# Substitutions in a minibinder against GapA-binding peptide SR1P

The target was GapA-binding peptide SR1P from Bacillaceae, and the binder was an 86-residue helical miniprotein.

Target sequence: MEANKKWLSIPKEIRSELINNVFCRNCSDVVAIESFTIEDNQFGIVLKGKCQQCGHAVARVIESE

Starting design: SLLMKLIFQDALNILFVFLIGEDGKGEDPELKKKYEKFKAELRDAMRKDKKAFREILQNALNYMKKNGLTNSGAERQFEIYMKMLQ

Here is the predicted structure of the unmutated complex.
């Protein structure tokens, strides 16, 4: 709940940039994340999903300022 | 400063992958502390200037290389970030 509210408070254009700029270790490149969930843990808001290009697990932490 | 904010998030994404792991379950408390330290240093440097911020990015890259980074993609991305801040 809290993580979803924080994610949705981010402007739509910025959210688009964040989901399209995720580092995939397997591809060694910046890719889009697919089928992601939004979690709140000790590191902040984390998007967890799959690499659009290769399907391997990827994650993107989003730090508040 | 929008550029620095975007690079901050992208650099932390790479550091997170290499220090903590994609599942977010990092088992080594020393690596967790290192991640948090780099985060704090980048945040502080972002409030100073581009040169300070770029220096912390270089320090983070050097740390990863010294500690077993063999993935040229992560190195390439950090070099791009630092070039954008010149």
């Amino acid at each position: 709940m809290e993580a979803n509210k924080k994610w949705l408070s981010i402007p739509k254009e910025i959210r688009s940039e964040l989901i399209n700029n995720v580092f995939c270790r397997n591809c060694s490149d910046v890719v889009a994340i697919e089928s992601f969930t939004i979690e709140d843990n000790q590191f902040g808001i984390v998007l967890k999903g799959k690499c659009q290009q290769c399907g391997h697990a990827v994650a993107r932490v989003i730090e508040s300022e | 400063s929008l550029l620095m904010k975007l690079i901050f998030q992208d650099a932390l994404n790479i550091l997170f992958v290499f220090l903590i792991g994609e599942d977010g379950k990092g088992e080594d408390p020393e690596l967790k502390k290192k991640y948090e330290k780099f985060k704090a240093e980048l945040r502080d440097a972002m409030r100073k200037d581009k040169k300070a911020f770029r220096e912390i990015l270089q320090n983070a890259l050097n740390y990863m290389k010294k500690n077993g980074l063999t993935n040229s993609g992560a190195e390439r991305q950090f070099e791009i970030y630092m070039k954008m801040l010149q």

All structures and binding outcomes were computed rather than measured, and may be mistaken.

The binder's first helix lay across target Phe23, Arg25, Phe43, Arg60, Val61 and Glu63. The following loop reached target Arg25, Lys48 and Val58, while helix 2 met target Gln42, Phe43, Glu63 and Ser64. Helix 4 and its preceding loop sat against a target patch that included Phe23, Ser28, Asp29 and Val30.

## 1. p.Asn13Phe

Binder Asn13, in helix 1, rested against target Arg60. Per the model, p.Asn13Phe probably did not alter affinity relative to the starting design. The ring also reached target Val22, Phe23 and Ala59, but binder Phe8 and Gln9 left target Glu63, perhaps cancelling the gain. It was not kept.

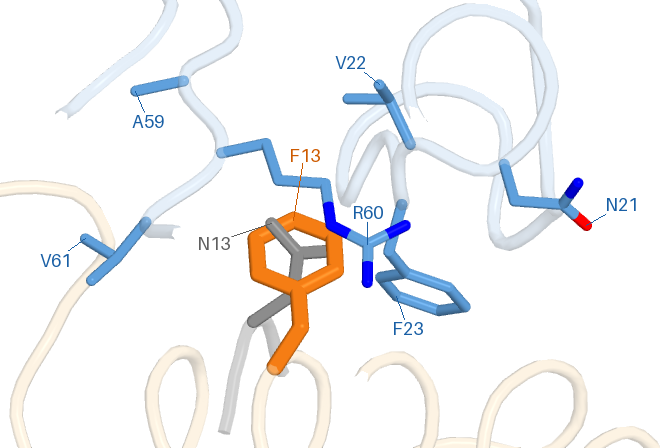
The p.Asn13Phe site, with the old side chain gray, the new one orange, and target residues including Phe23 and Arg60 blue. Only one of the repeated predictions is pictured each time, with dashes for its possible hydrogen bonds; the text follows the consensus of the predictions, so the two can differ.

## 2. p.Phe8Ile

Binder Phe8, in helix 1, lay against target Glu63. With p.Phe8Ile, the binder ended up binding worse in the prediction. No reliable pose emerged, so contacts could not explain the loss.

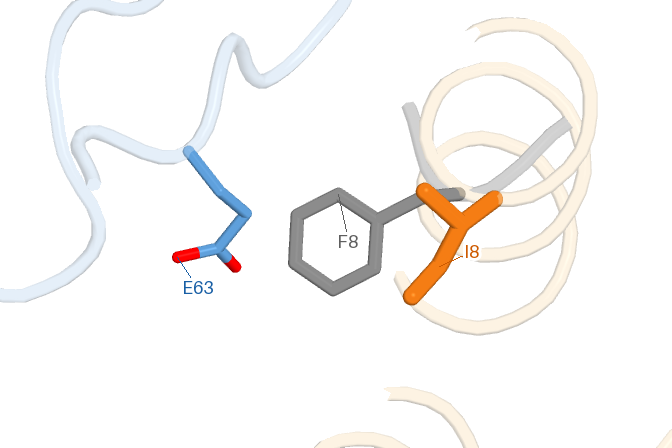
The p.Phe8Ile substitution beside target Glu63.

## 3. p.Val17Glu

Binder Val17, in helix 1, touched target Arg25 and hydrogen-bonded to it through the backbone. The predicted affinity of p.Val17Glu, set against the best design so far, came out even, and valine stayed. Glutamate touched Arg25 without forming a salt bridge, and binder Glu22 lost its own bridge to that arginine.

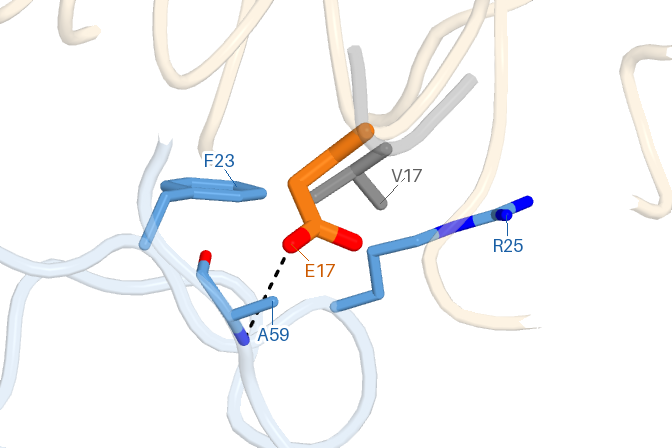
The p.Val17Glu substitution with target Phe23, Arg25 and Ala59.

## 4. p.Val17Trp, p.Lys39Tyr and p.Gln77Val

Binder Val17 contacted target Arg25, Lys39 in helix 2 formed a salt bridge with target Glu63, and Gln77 in helix 4 touched target Val30. Per the model, these substitutions together probably lowered affinity. The complex was too uncertain to interpret, and no single substitution could be blamed.

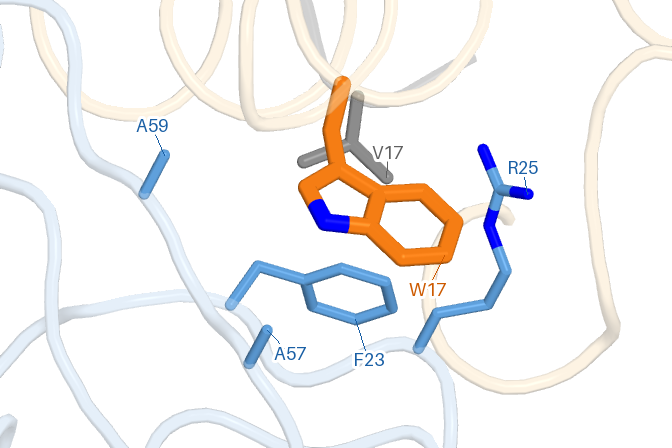
The p.Val17Trp substitution, laid onto the earlier design's pose, with target Phe23, Arg25, Ala57 and Ala59.

## 5. p.Asp10Asn

Binder Asp10, in helix 1, formed a salt bridge with target Arg60. With p.Asp10Asn, the binder ended up with far better predicted binding, and this became the best design so far.

The neutral amide hydrogen-bonded to Arg60. Elsewhere, binder Arg43 gained a salt bridge to target Glu63 as binder Tyr35 lost its hydrogen bond there, and binder Glu22 and Asn71 reached target Ala59 and Phe23, respectively. An amide sheds water more easily than a carboxylate, so it may have engaged the arginine at lower cost.

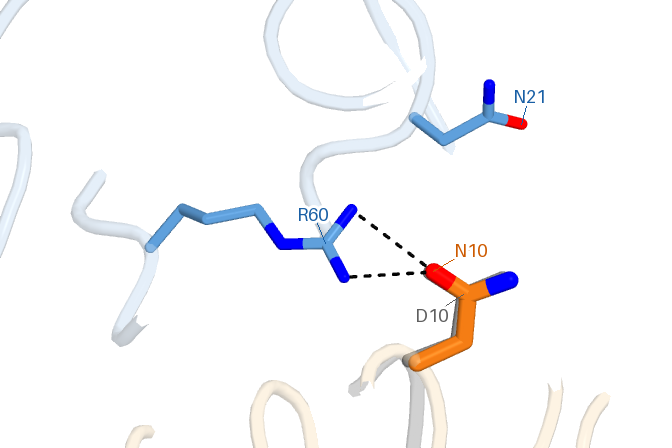
The p.Asp10Asn substitution with target Asn21 and Arg60.

## 6. p.Val17Phe

Binder Val17 still rested on target Arg25. The computed affinity of p.Val17Phe came out behind that of the best design so far. The ring added contact with target Phe23, but binder Phe8 and Gln9 lost target Glu63, suggesting that the extra bulk shifted helix 1.

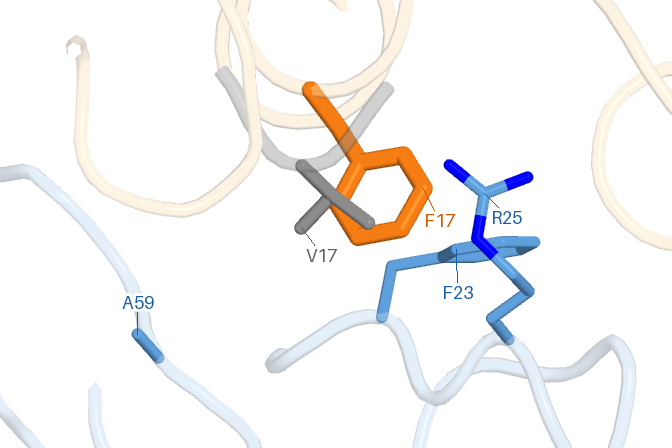
The p.Val17Phe substitution with target Phe23, Arg25 and Ala59.

## 7. p.Ser72Thr

Binder Ser72, in helix 4, only grazed target Ser28. Per the model, p.Ser72Thr probably left affinity unchanged, and it was not kept. Threonine made equally faint contact, so its added methyl apparently had little to engage.

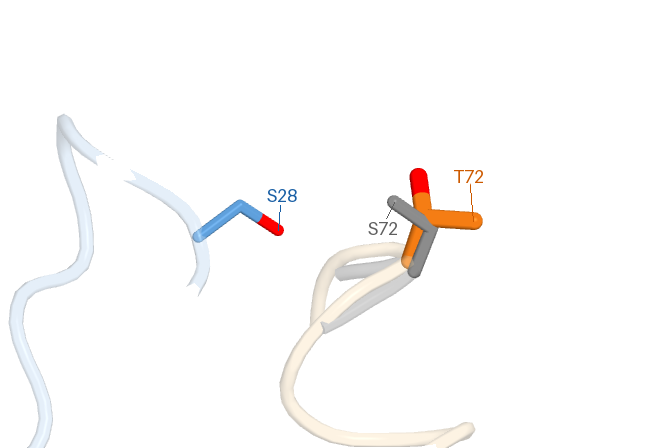
The p.Ser72Thr substitution beside target Ser28.

## 8. p.Phe16Lys

Binder Phe16, in helix 1, nestled against target Phe43, Val46 and Val61. With p.Phe16Lys, the binder ended up binding worse in the model. Lysine retained Val61 and formed a salt bridge with target Glu63, but lost Phe43 and Val46. The ion pair probably could not make up for uncovering this hydrophobic patch.

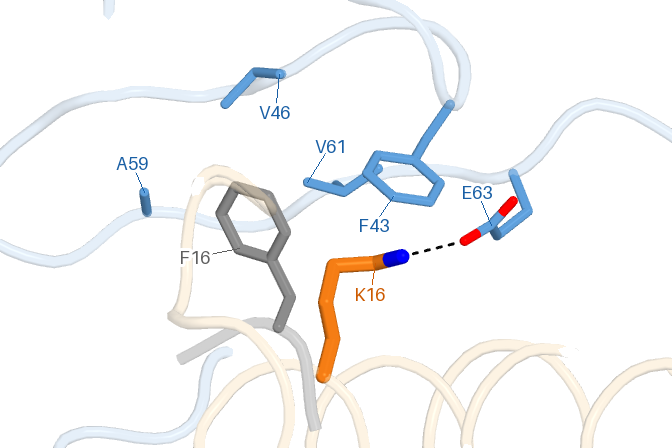
The p.Phe16Lys substitution with target Phe43, Val46, Val61 and Glu63.

## 9. p.Val17Arg

Binder Val17 offered target Arg25 a small nonpolar surface. The predicted affinity of p.Val17Arg came out far behind that of the best design so far. Arginine stayed against Arg25 and made a backbone hydrogen bond, but binder Glu22 lost its salt bridge there and binder Phe16 lost target Val46. Bulk and like-charge repulsion were plausible causes, since p.Val17Glu had broken the same bridge without penalty.

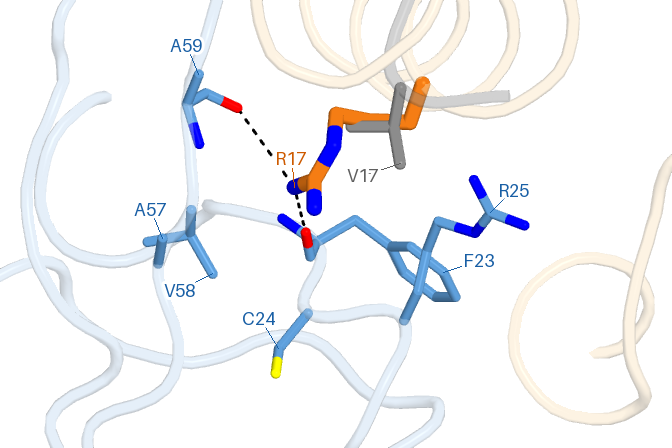
The p.Val17Arg substitution with target Phe23, Arg25 and Ala57 through Ala59.

## 10. p.Lys39Met

Binder Lys39 lay against target Glu63 in a salt bridge. Per the model, p.Lys39Met probably boosted affinity, and it was carried forward alongside Asn10. Methionine still touched Glu63, and binder Glu36 gained contact with target Phe43. A nonpolar side chain may have helped helix 2 settle beside that ring.

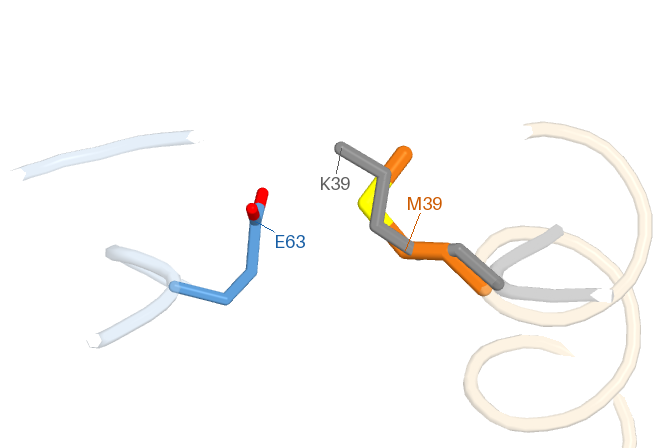
The p.Lys39Met substitution beside target Glu63.

## 11. p.Phe8Tyr, p.Leu19Phe and p.Tyr35Phe

In helix 1, binder Phe8 touched target Glu63, while Leu19 had no lasting target contact. Binder Tyr35, in helix 2, leaned on target Phe43. With these substitutions, the binder ended up with better predicted binding, and all were carried forward.

The Tyr8 side chain added a hydrogen bond to target Glu63, Phe35 stayed on target Phe43, and Phe19 still lacked a steady partner. Binder Leu12, Gly24 and Met39 gained contacts with target Val61, Asn41 and Phe43, respectively. The new hydroxyl and broader packing may both have helped, but no substitution was isolated.

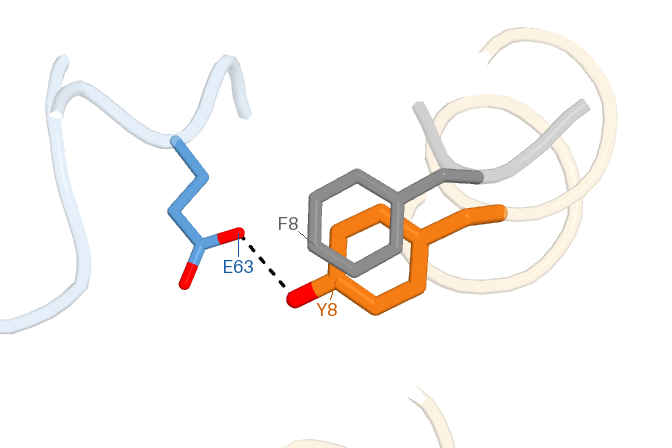
The p.Phe8Tyr substitution beside target Glu63.

## 12. p.Tyr8Phe, p.Asn10Asp and p.Met39Lys

Binder Tyr8 and Asn10 hydrogen-bonded to target Glu63 and Arg60, respectively, and Met39 touched target Phe43. The modelled affinity of this variant, set against the best design so far, came out behind. Asp10 regained its salt bridge, but Phe8 lacked the hydrogen bond and Lys39 merely brushed target Glu63. The result agreed with the earlier gains without separating their contributions.

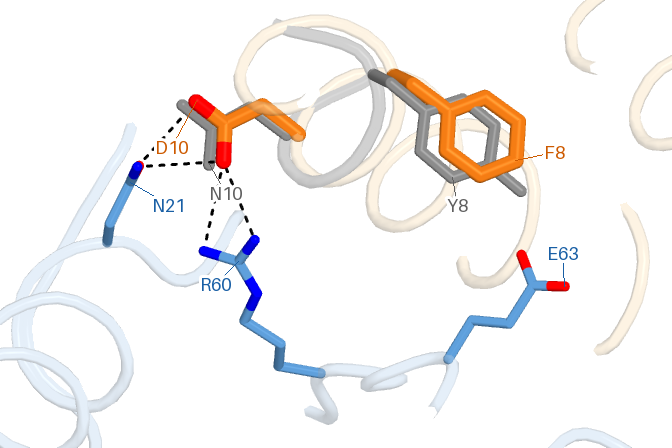
The p.Asn10Asp and p.Tyr8Phe substitutions with target Asn21, Arg60 and Glu63.

## 13. p.Phe16Ile

Binder Phe16 covered target Phe43, Val46 and Val61. Per the model, p.Phe16Ile probably lowered affinity sharply. Isoleucine no longer reached Val46, and binder Glu22 lost target Arg25, Ala57 and Val58. Hydrophobicity alone seemed insufficient without the ring's reach.

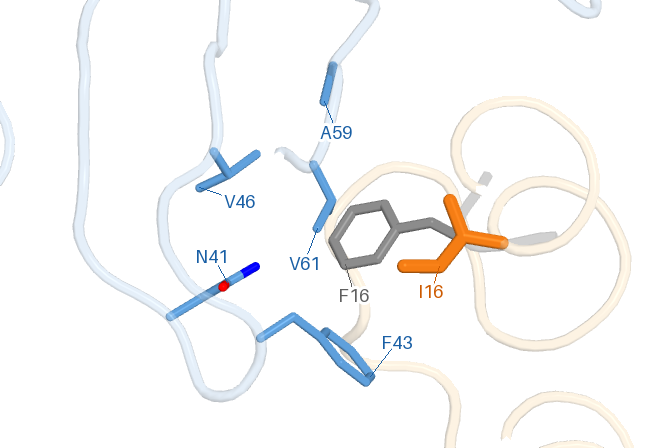
The p.Phe16Ile substitution with target Phe43, Val46 and Val61.

## 14. p.Phe18Asp, p.Glu22Phe and p.Glu36Leu

Binder Phe18, in helix 1, touched target Phe23 and Arg25. Loop residue Glu22 formed a salt bridge with target Arg25 and lay along target Ala57 through Ala59, while Glu36 in helix 2 met target Phe43. With these substitutions, the binder ended up with far worse predicted binding.

Asp18 took over the salt bridge but lost target Phe23, Phe22 retained only target Ala57 and Ala59, and Leu36 stayed on target Phe43. Relocating the charge may have sacrificed useful packing, though individual effects were unresolved.

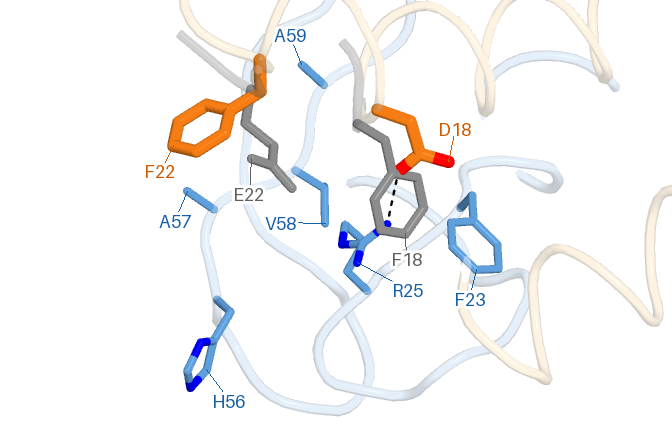
The p.Glu22Phe and p.Phe18Asp substitutions with target Phe23, Arg25 and His56 through Ala59.

## 15. p.Met39Lys

Binder Met39 rested on target Phe43. The predicted affinity of p.Met39Lys came out behind that of the best design so far. Lysine restored the salt bridge to target Glu63, but neither it nor binder Glu36 touched Phe43. Nonpolar packing again appeared more valuable here than an ion pair.

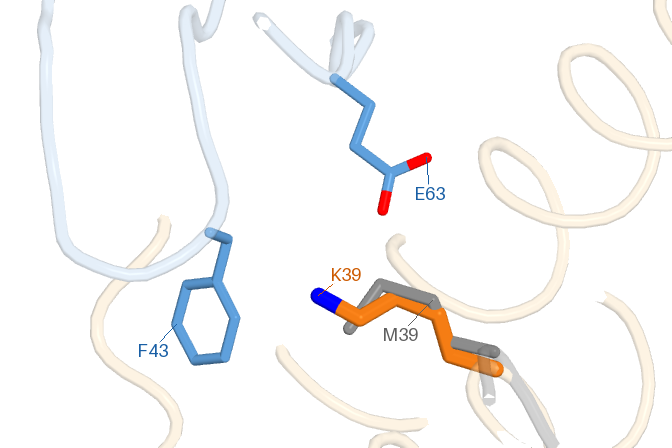
The p.Met39Lys substitution with target Phe43 and Glu63.

## 16. p.Glu22Pro, p.Gly24Ser and p.Thr70Ser

Among these binder loop residues, Glu22 engaged target Arg25 and Ala57 through Ala59, the Gly24 backbone hydrogen-bonded to target Asn41, and Thr70 had no consistent partner. Per the model, the combination probably lowered affinity. Pro22 made only a backbone hydrogen bond to target Lys48, Ser24 scarcely reached that lysine, and Ser70 remained unengaged. Lost charge or altered loop shape could have been responsible.

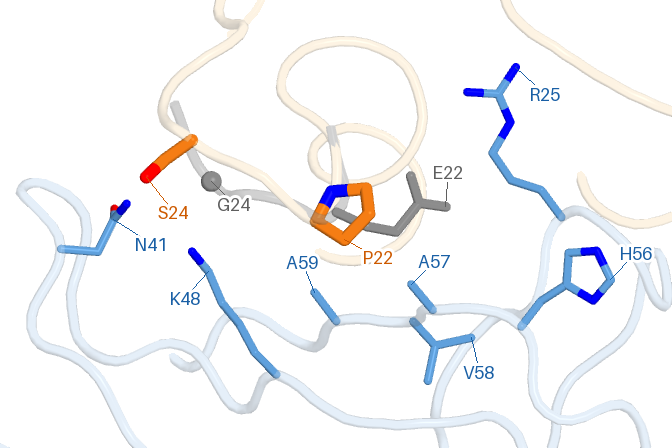
The p.Glu22Pro and p.Gly24Ser substitutions with target Arg25, Asn41, Lys48 and His56 through Ala59.

## 17. p.Glu22Lys

Binder Glu22 paired with target Arg25 and lay along target Ala57 through Ala59. With p.Glu22Lys, the binder ended up binding far worse in the prediction. Lysine retained only Ala57, and binder Val17 lost its backbone hydrogen bond to Arg25. Charge reversal probably turned attraction into repulsion while also costing packing.

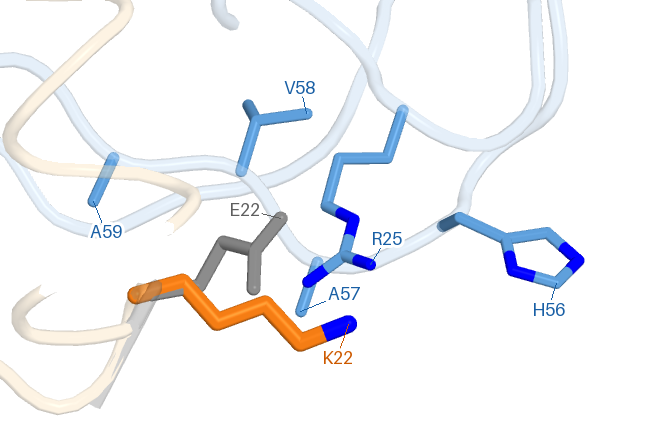
The p.Glu22Lys substitution with target Arg25 and His56 through Ala59.

## The resulting design

The best design overall was variant 11, carrying p.Phe8Tyr, p.Asp10Asn, p.Leu19Phe, p.Tyr35Phe and p.Lys39Met. Its predicted binding was far better than the starting design's, and its interface was modelled with confidence.

Final sequence: SLLMKLIYQNALNILFVFFIGEDGKGEDPELKKKFEKFMAELRDAMRKDKKAFREILQNALNYMKKNGLTNSGAERQFEIYMKMLQ

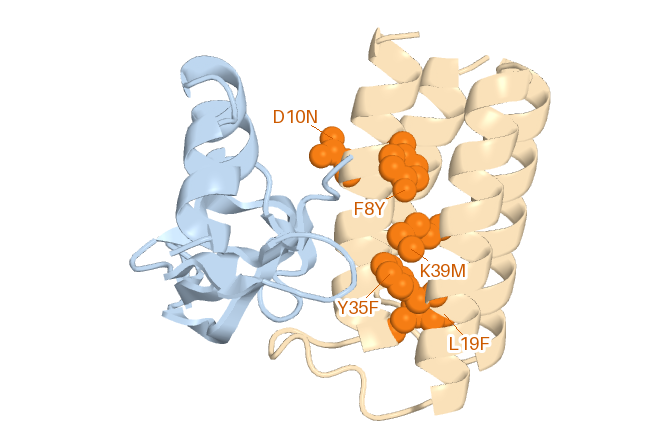
The final complex, with the target pale blue, the binder pale orange, and side chains that differ from the start as orange spheres.

## What this target wants from a binder

The predictions favored nonpolar coverage of target Phe43, Val46 and Val61, with phenylalanine at binder position 16 and methionine over lysine at 39. Charge preferences were local: target Arg25 was best served by glutamate at binder position 22, whereas target Arg60 was better matched by neutral asparagine than by aspartate at 10. Binder Tyr8, hydrogen-bonded to target Glu63, was favored as a group with Phe19 and Phe35.

The predictions also favored keeping compact valine at binder position 17, although glutamate was tolerated. They argued against phenylalanine or arginine at 17, isoleucine at 8 or 16, and lysine at 16 or 22. Extra bulk at 13 or 72 offered no predicted benefit, and an added salt bridge was no reliable sign of improvement.